Engineer: The target is a MoaD/ThiS family protein from Euryarchaeota.

Target sequence: MLSQFFHLSEEDKIKIKVKLSAYYREIVGKKELNMELKEKITVNELMKMLVAEYPKLSEFTDYTMILLNHVYSDGTELIEDGDEIALFPPLDGG
Starting nanobody, numbered sequentially along the chain shown: EVQLVESGGGLVQAGGSLRLSCVASGIDLSKDVFAWYRQPPGNERDWVATIFRGIYRIADSVKGRFTVSRDNAKNTLYLQMNSLEPEDTATYYCWDGKYNIWGQGTLVTVSS

Predicted complex (target, then binder):
């Protein structure tokens, strides 16, 4: 069945929100990004994709605090549908 | 050794199509973030498209005209460019996110 080869239902799409503050917002030009993903990826993998799209983010990635649904992330968590990822500058500024 | 080699560039009239190829060696296209960028003459390098496993992202400026795909058996990334405009004139580069390696680029010239 052709439908079995083309799994395009909304159930396969993961819809997430990336919240951006301070210099992340200036680099991206938006307070938030709404993204659709066709599969689950880790927080670290999402960061790689964001850096590819917005290369200036690479200047800050080692120091970025990431919240996944308001809880600190070490980057290894798998992102699920409806998740919110927030990027914050380091508290101690480095 | 990791290498990315772009090809398929050339001179094309506005409204035409080209397919660019990026052949990768020493790295598995199916497992890492890869992207296409372009550098218009006298300008900075701009992001065009990203592919990571089954996830594809396309820059707004070319959305609906460009698509990215890959052939895992040939370890080759493609950029299909349709409805080309003079503003698409640039050197196009393939990039890998694991080792931060760039190809040498392939020139696309779109004449009016």
């Amino acid at each position: 069945m052709l439908s079995q080869f083309f799994h395009l239902s909304e159930e396969d799409k993961i819809k997430i929100k990336v919240k951006l503050s301070a210099y992340y917002r200036e680099i991206v030009g938006k307070k938030e990004l709404n993204m659709e993903l066709k599969e689950k990826i880790t927080v670290n993998e999402l960061m790689k994709m964001l850096v590819a799209e917005y290369p200036k983010l690479s200047e800050f990635t080692d120091y970025t605090m990431i919240l996944l649904n308001h809880v600190y992330s070490d980057g290894t968590e798998l992102i699920e549908d409806g998740d919110e990822i927030a990027l914050f500058p380091p508290l101690d500024g480095g | 050794e990791v290498q990315l080699v772009e090809s398929g560039g050339g001179l094309v009239q506005a409204g035409g199509s080209l397919r660019l190829s990026c052949v990768a060696s020493g790295i598995d296209l199916s497992k890492d973030v890869f992207a296409w960028y372009r550098q218009p003459p006298g300008n900075e390098r701009d992001w065009v498209a990203t592919i990571f496993r089954g996830i594809y992202r396309i820059a707004d400026s070319v959305k609906g005209r460009f698509t990215v795909s890959r052939d895992n058996a040939k370890n080759t990334l493609y950029l299909q460019m349709n409805s080309l405009e003079p503003e698409d004139t640039a050197t196009y580069y393939c990039w890998d996110g694991k080792y931060n390696i760039w190809g040498q680029g392939t020139l696309v010239t779109v004449s009016s």

Structures and binding outcomes alike are computed here; nothing has been measured.

The first mutant is Thr50→Ala + Phe52→Trp + Gly54→Ser, all in CDR2. What do the old residues do, and how does the mutant fare?

Analyst: Thr50 only grazes the target's Met49 and Ala52. Phe52 lies against Ile41, Glu45 and Met49, and Gly54 makes a backbone hydrogen bond to Glu39. The mutant is predicted to weaken binding greatly, so the starting design stays the incumbent. The model finds no placement it trusts, so there are no new contacts to read. Trp52 may simply be too bulky, but the mutations came together and none can be blamed alone.

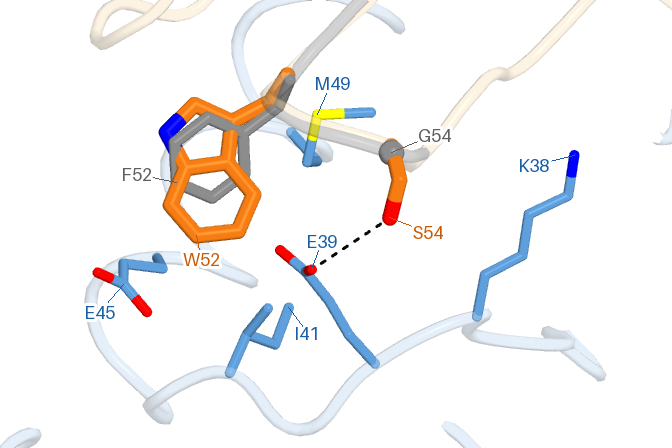
Phe52→Trp and Gly54→Ser, with the old side chains in gray, the new ones in orange and target residues including Glu39, Glu45 and Met49 in blue. Only one of the repeated predictions is pictured each time, with dashes for its possible hydrogen bonds; the description keeps to bonds found in a majority of the models.

Engineer: Next is a single mutation in CDR2, Arg57→Tyr. What is Arg57 doing?

Analyst: It rests on the target's Met35 and Met49 and forms a salt bridge with Glu53. Changing it to Tyr is expected to reduce affinity greatly, and the incumbent stands. Again the complex has no reliable predicted pose. A likely reason is that a rigid aromatic ring is a poor substitute for a long, flexible side chain here.

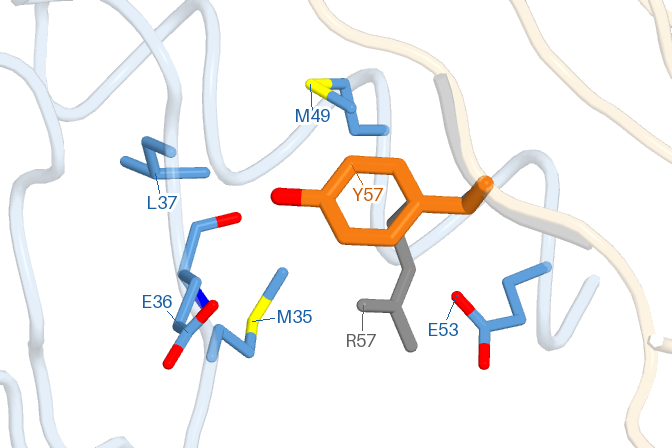
Arg57→Tyr laid onto the earlier design's pose, with the target's Met35, Met49 and Glu53.

Engineer: What about Gly54→Ser by itself?

Analyst: Gly54 has no side chain to offer, only its backbone hydrogen bond to the target's Glu39. This mutant is predicted to strengthen binding and becomes the incumbent, so Ser54 is carried forward. The backbone bond remains, and the serine side chain adds its own hydrogen bond to Glu39. A small polar group beside an acidic residue plausibly accounts for the gain.

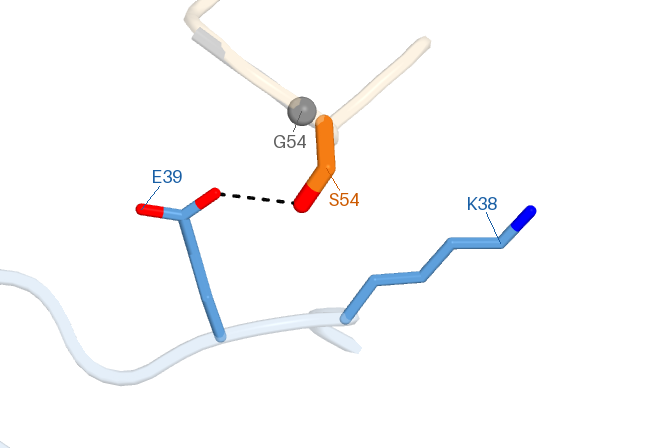
Gly54→Ser beside the target's Lys38 and Glu39.

Engineer: Now Phe52→Lys + Arg53→Lys in CDR2, plus Lys98→Tyr in CDR3.

Analyst: Phe52 covers the target's Ile41, Glu45 and Met49. Arg53 lies along Glu39, makes salt bridges with Glu39 and Glu45, and its side chain hydrogen-bonds to the backbone of Lys40. Lys98 has no lasting contact. The combination is expected to reduce affinity greatly, leaving the incumbent unchanged. No dependable pose emerges. One suspect is Lys52, which puts a charge where an oily ring met Ile41 and Met49, though the test cannot separate the mutations.

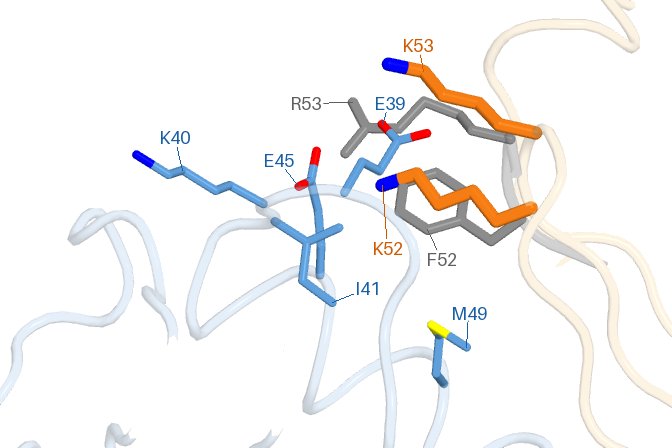
Phe52→Lys and Arg53→Lys laid onto the earlier design's pose, near the target's Glu39, Ile41, Glu45 and Met49.

Engineer: And Ser54→Ala + Arg57→Glu in CDR2, with Gly97→Ala in CDR3?

Analyst: Ser54 holds Glu39 through both backbone and side chain. Arg57 touches the target's Met35 and Met49 and pairs with Glu53, while Gly97 lightly meets Lys48. Together these mutations are predicted to weaken binding by a wide margin, and the incumbent remains. The predicted complex is too uncertain to interpret. Glu57 would set a negative charge near the target's Glu53, so repulsion is a reasonable inference, but not a proven cause.

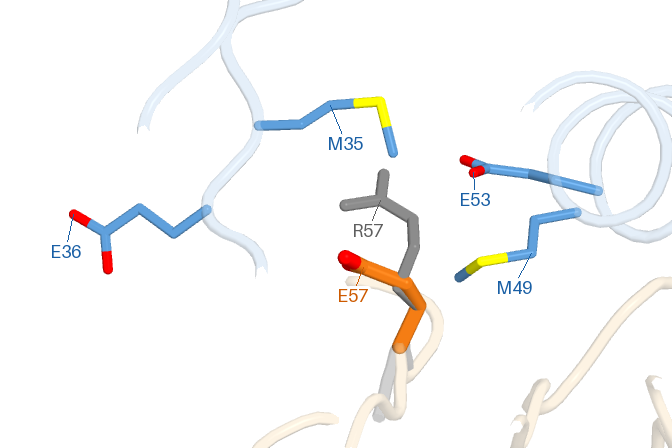
Arg57→Glu near the target's Met35, Met49 and Glu53.

Engineer: Consider Arg53→Leu + Ser54→Trp + Ile55→Thr, a run of neighbours in CDR2.

Analyst: Arg53 and Ser54 have the Glu39, Lys40 and Glu45 contacts already described. Ile55 sits against the target's Leu37, Glu39, Ile41 and Met49. Affinity is expected to fall greatly, so the incumbent holds. Leu53 still touches Glu39 but has no salt bridges. Trp54 reaches Lys38 and keeps the backbone bond to Glu39. Thr55 touches Leu37 and Met49 and hydrogen-bonds with Lys38 and Glu39. New hydrogen bonds evidently don't compensate; losing Arg53's charge opposite two acids may be part of the reason.

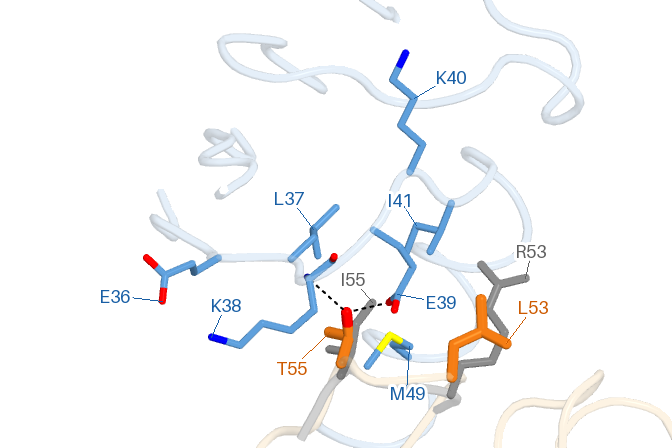
Arg53→Leu and Ile55→Thr near the target's Leu37, Glu39, Ile41 and Met49.

Engineer: The next mutant joins CDR1 and CDR2: Lys31→Asn + Phe34→Leu + Phe52→Leu.

Analyst: Lys31 and Phe34 have no lasting target contact, while Phe52 covers Ile41, Glu45 and Met49. The trio is predicted to strengthen binding. Asn31, Leu34 and Leu52 all join the incumbent. Leu52 keeps the same target neighbours as Phe52, Asn31 lightly meets Glu45, and Leu34 still touches nothing on the target. Nearby, the binder's Val33 and Thr50 now reach Met49. A smaller oily residue at 52 may let the loop settle better, but the gain belongs to the trio.

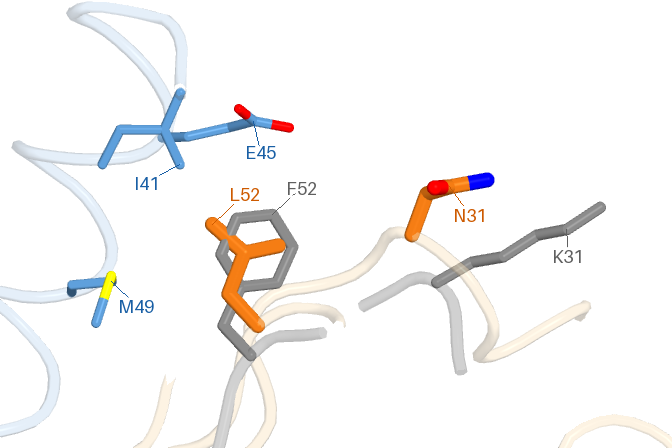
Lys31→Asn and Phe52→Leu near the target's Ile41, Glu45 and Met49.

Engineer: Back to CDR3, with Gly97→Val alone.

Analyst: In the incumbent, Gly97 makes a backbone hydrogen bond to the target's Lys48. The change is expected to leave affinity about the same, and it isn't adopted. Val97 gives up that bond and lies against Lys48, Val51 and Ala52. The binder's Trp95 shifts from Lys48 to Val51, and Tyr37 from Ala52 to Pro55. Perhaps the added oily contact merely offsets the lost hydrogen bond.

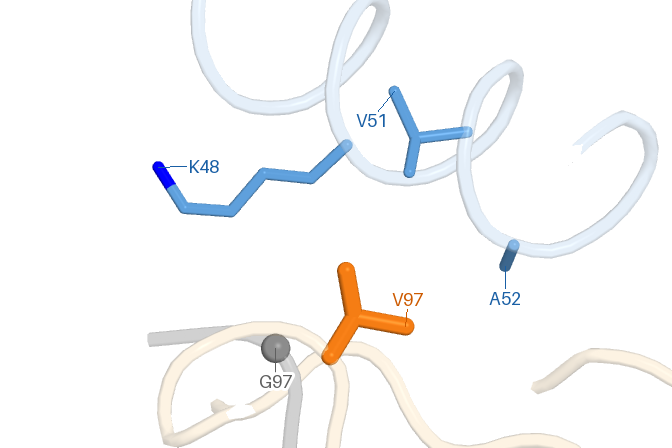
Gly97→Val near the target's Lys48, Val51 and Ala52.

Engineer: How about Arg53→Asn + Ser54→Gln + Tyr56→Val in CDR2?

Analyst: Arg53 touches Glu39 and bridges to Glu39 and Glu45; Ser54 bonds to Glu39 twice over, by backbone and side chain; Tyr56 brushes Lys38. This mutant is predicted to weaken binding, and the incumbent stays. Asn53 keeps contact with Glu39 and hydrogen-bonds to it, but cannot form a salt bridge. Gln54 retains only the backbone bond, and Val56 misses the target. The missing positive charge is a plausible contributor.

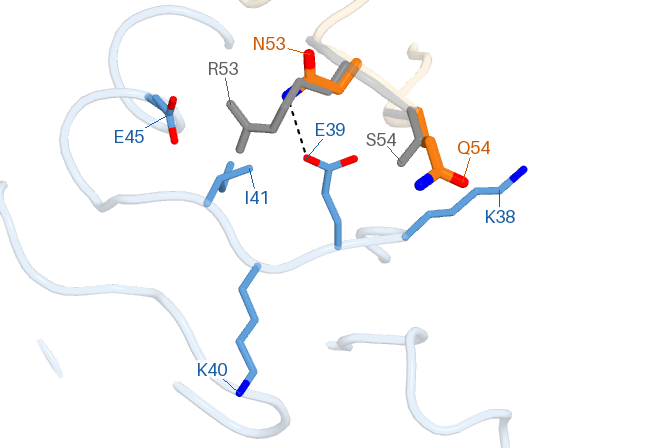
Arg53→Asn and Ser54→Gln near the target's Glu39, Lys40 and Glu45.

Engineer: Gly97→Val returns, now with company in CDR3: Gly97→Val + Lys98→Asn + Tyr99→Thr.

Analyst: Gly97 has its backbone bond to Lys48; Lys98 and Tyr99 make no steady contact. As a set, the mutations are expected to enhance affinity, and Val97, Asn98 and Thr99 enter the incumbent. Val97 meets Lys48, Val51 and Ala52, just as it does alone, while Asn98 now touches Lys48 and Thr99 touches nothing. Since Val97 alone changes little, the benefit seems to need its partners. Replacing a lysine near the target's Lys48 with a neutral residue may help, but Asn98 and Thr99 are never tested apart.

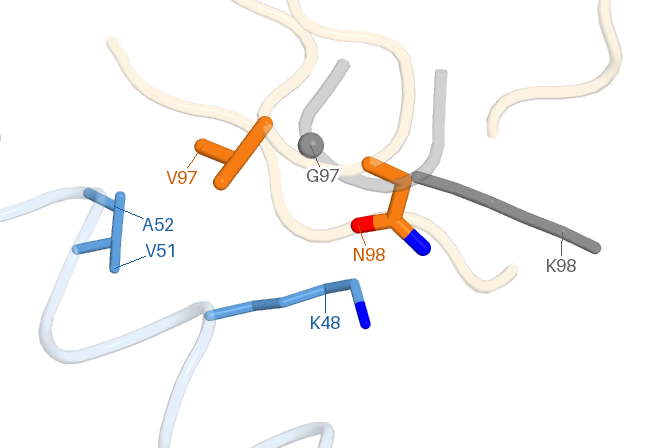
Gly97→Val and Lys98→Asn near the target's Lys48, Val51 and Ala52.

Engineer: What does Ala35→Met in CDR1 do?

Analyst: Ala35 just grazes the target's Ala52. The longer side chain is predicted to weaken binding greatly, so Ala35 stays. The binder's Met35 does touch Ala52 and Glu53, and Thr50 gains a hydrogen bond to Glu53. But Tyr37 leaves Pro55, Thr50 leaves Ala52, and Leu52 leaves Ile41. The extra bulk probably disturbs its neighbours.

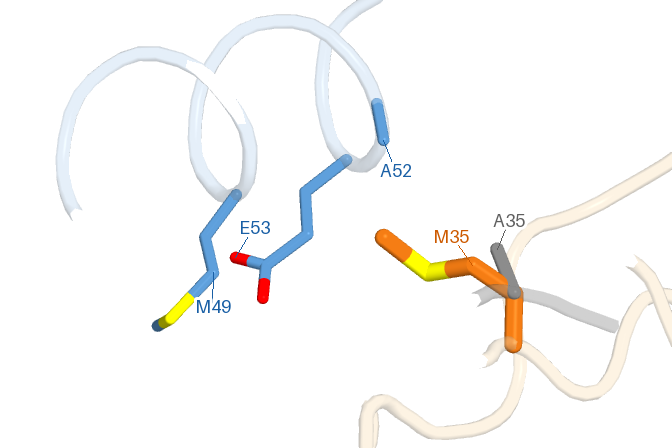
Ala35→Met near the target's Met49, Ala52 and Glu53.

Engineer: Asp32→Gln, also in CDR1?

Analyst: Asp32 has no steady contact with the target. Affinity is expected to stay about the same, and the incumbent is kept. Gln32 doesn't engage the target either, which fits the lack of effect.

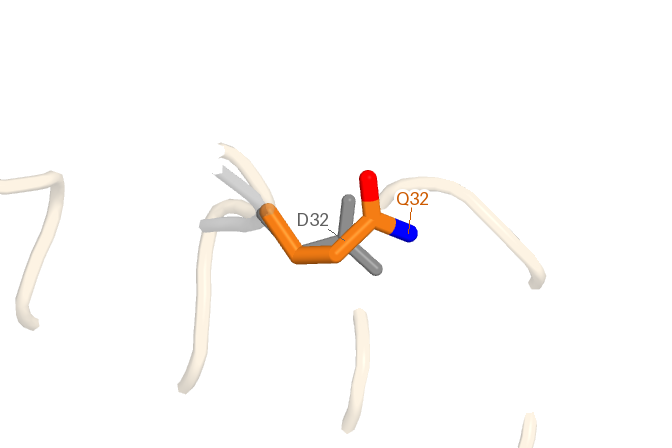
Asp32→Gln, with no target residue close enough to be drawn.

Engineer: Then Asp28→Thr + Ser30→Lys in CDR1, with Ile58→Tyr in CDR2.

Analyst: None of the old residues holds the target. The mutant is predicted to bind about as well as the incumbent, which therefore remains. The replacements make no steady contact either, so these positions probably lie outside the working interface.

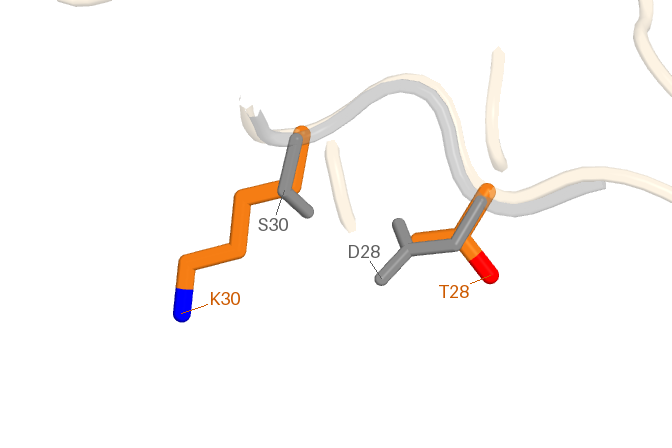
Asp28→Thr and Ser30→Lys, with no target residue close enough to be drawn.

Engineer: Arg53 has only been changed in company so far. What if Arg53→Ala is the sole mutation?

Analyst: Arg53 still rests on Glu39 and bridges to Glu39 and Glu45. Removing it is expected to reduce affinity greatly, and the incumbent keeps its arginine. Ala53 only skims Glu39, and Ser54 loses its backbone bond to that same residue. This isolates the position: a short, uncharged side chain cannot answer the two acids.

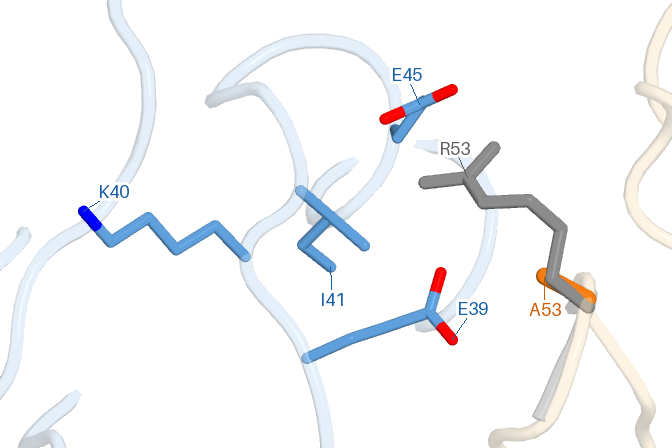
Arg53→Ala near the target's Glu39, Lys40 and Glu45.

Engineer: Next, Asn31→Leu in CDR1 + Ile55→Tyr + Tyr56→Lys in CDR2.

Analyst: Asn31 brushes Glu45, Ile55 sits on Leu37, Glu39 and Met49, and Tyr56 brushes Lys38. The mutant is predicted to weaken binding, so none of it is kept. Yet Tyr55 keeps its predecessor's contacts, adds Lys38, and hydrogen-bonds through its side chain to the backbone of Glu36. Leu31 and Lys56 lose their light touches. The contacts don't really explain the result.

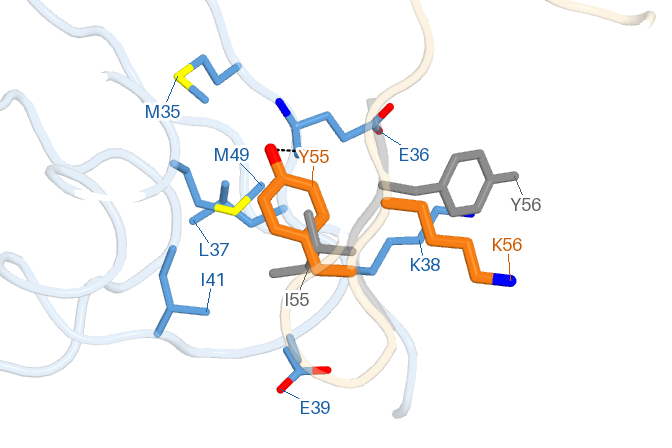
Ile55→Tyr and Tyr56→Lys near the target's Glu36, Leu37, Lys38 and Met49.

Engineer: Does Leu52→Trp work in the present incumbent?

Analyst: Leu52 covers Ile41, Glu45 and Met49. The swap is expected to reduce affinity greatly, and Leu52 stays. Trp52 touches the same target residues, but around it Ser54 loses its backbone bond to Glu39, Arg57 leaves Met49, and Trp95 leaves Val51. Excess size is the likely problem, since the oily character is preserved.

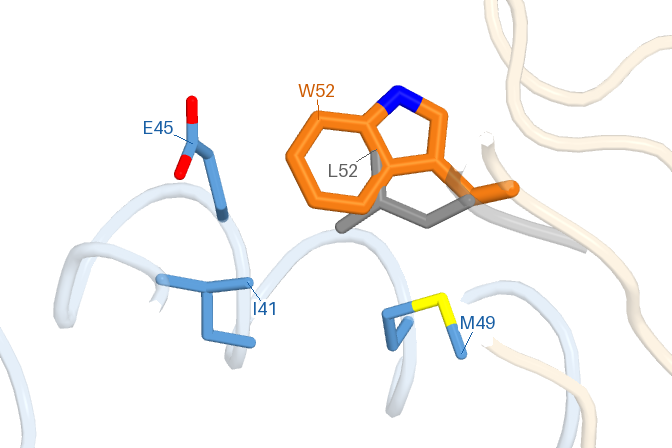
Leu52→Trp near the target's Ile41, Glu45 and Met49.

Engineer: Now Ser30→Lys in CDR1 + Ile55→Val + Arg57→Met in CDR2.

Analyst: Ser30 is free of the target, Ile55 touches Leu37, Glu39 and Met49, and Arg57 touches Met49 and bridges to Glu53. Predicted binding is essentially unchanged, and the incumbent stays. Val55 keeps all of Ile55's contacts. Met57 grazes Met49 without any salt bridge, so that bridge may matter less than it appears, unless another mutation masks its loss.

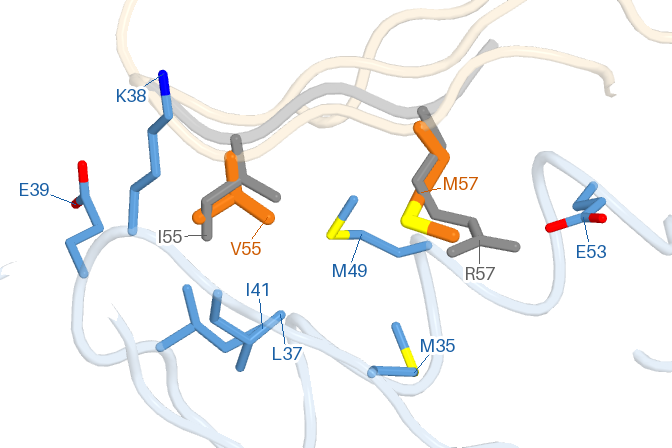
Ile55→Val and Arg57→Met near the target's Leu37, Glu39, Met49 and Glu53.

Engineer: And Arg53→Lys + Arg57→Leu in CDR2, with Asn98→Arg in CDR3?

Analyst: Arg53 pairs with Glu39 and Glu45, Arg57 with Glu53, and Asn98 touches Lys48. The mutant is predicted to weaken binding greatly; the incumbent is retained. No pose is trustworthy enough to show new contacts. Arg98 would bring positive charge towards the target's Lys48, a possible but unisolated cause.

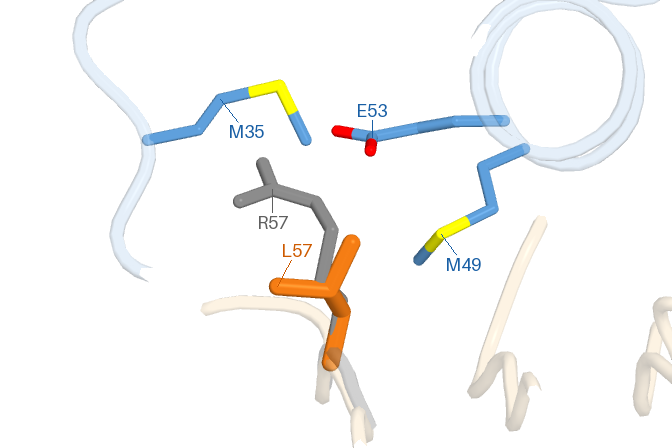
Arg57→Leu laid onto the earlier design's pose, near the target's Met35, Met49 and Glu53.

Engineer: What of Thr50→Asp + Arg53→Met + Ser54→His, all in CDR2?

Analyst: Thr50 touches Ala52, Arg53 bridges to Glu39 and Glu45, and Ser54 bonds to Glu39 by backbone and side chain. Affinity is expected to drop greatly, and the incumbent survives. The model again offers no firm pose. Met53 lacks the charge that faces the two glutamates, which may contribute.

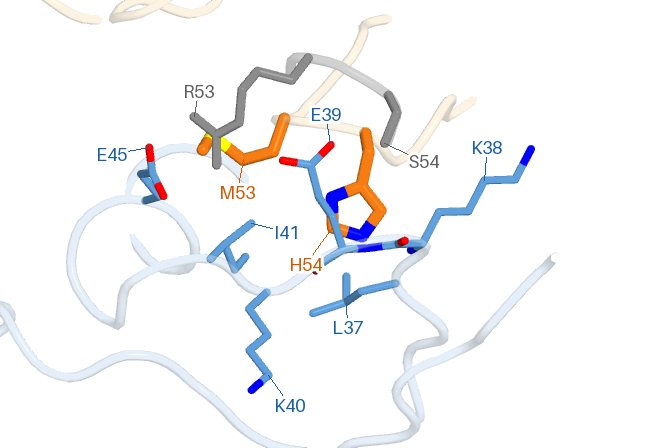
Arg53→Met and Ser54→His laid onto the earlier design's pose, near the target's Lys38, Glu39 and Glu45.

Engineer: Which design is best overall, then?

Analyst: It is the incumbent carrying Lys31→Asn + Phe34→Leu + Phe52→Leu + Gly54→Ser + Gly97→Val + Lys98→Asn + Tyr99→Thr. It is predicted to bind far more strongly than the start, with a confident modelled interface.

Final nanobody: EVQLVESGGGLVQAGGSLRLSCVASGIDLSNDVLAWYRQPPGNERDWVATILRSIYRIADSVKGRFTVSRDNAKNTLYLQMNSLEPEDTATYYCWDVNTNIWGQGTLVTVSS

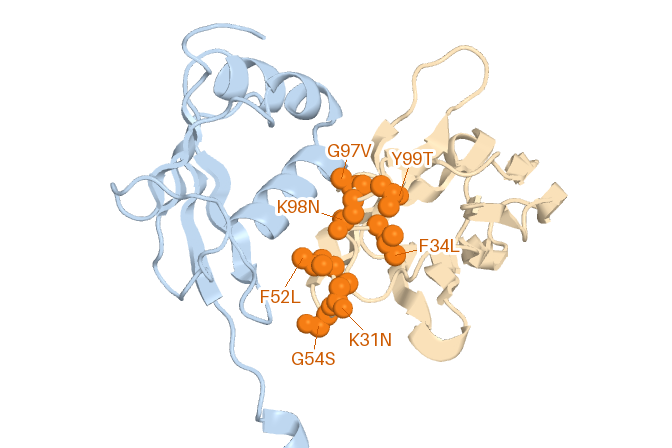
The whole final complex, with the target in pale blue, the binder in pale orange and the side chains that differ from the start as orange spheres.

Engineer: What does this target want from a binder?

Analyst: The predictions favor a CDR2 that pairs charge with modest oily bulk. Position 53 wants arginine facing Glu39 and Glu45: alanine alone fails, and every other replacement, even lysine, sits in a losing combination. Position 54 favors serine, small and able to hydrogen-bond to Glu39; alanine, glutamine, histidine and tryptophan all appear in losing company. At 52, a medium oily residue such as leucine suits Ile41 and Met49, while tryptophan is best avoided. Position 55 wants a branched oily side chain: isoleucine serves, and valine seems tolerated.

Arginine at 57 is a sound choice beside Met49 and Glu53. Methionine is tolerated in one combination, but tyrosine is clearly disfavored, and glutamate is a risk.

In CDR3, valine at 97 with asparagine at 98 and threonine at 99 is favored as a set against Lys48, Val51 and Ala52. Keep position 35 small. Val33, Tyr37, Trp47 and Trp95 also contact the target but are never varied, so their importance is untested. Positions 28, 30, 32 and 58 appear to have little influence, at least for the changes tried.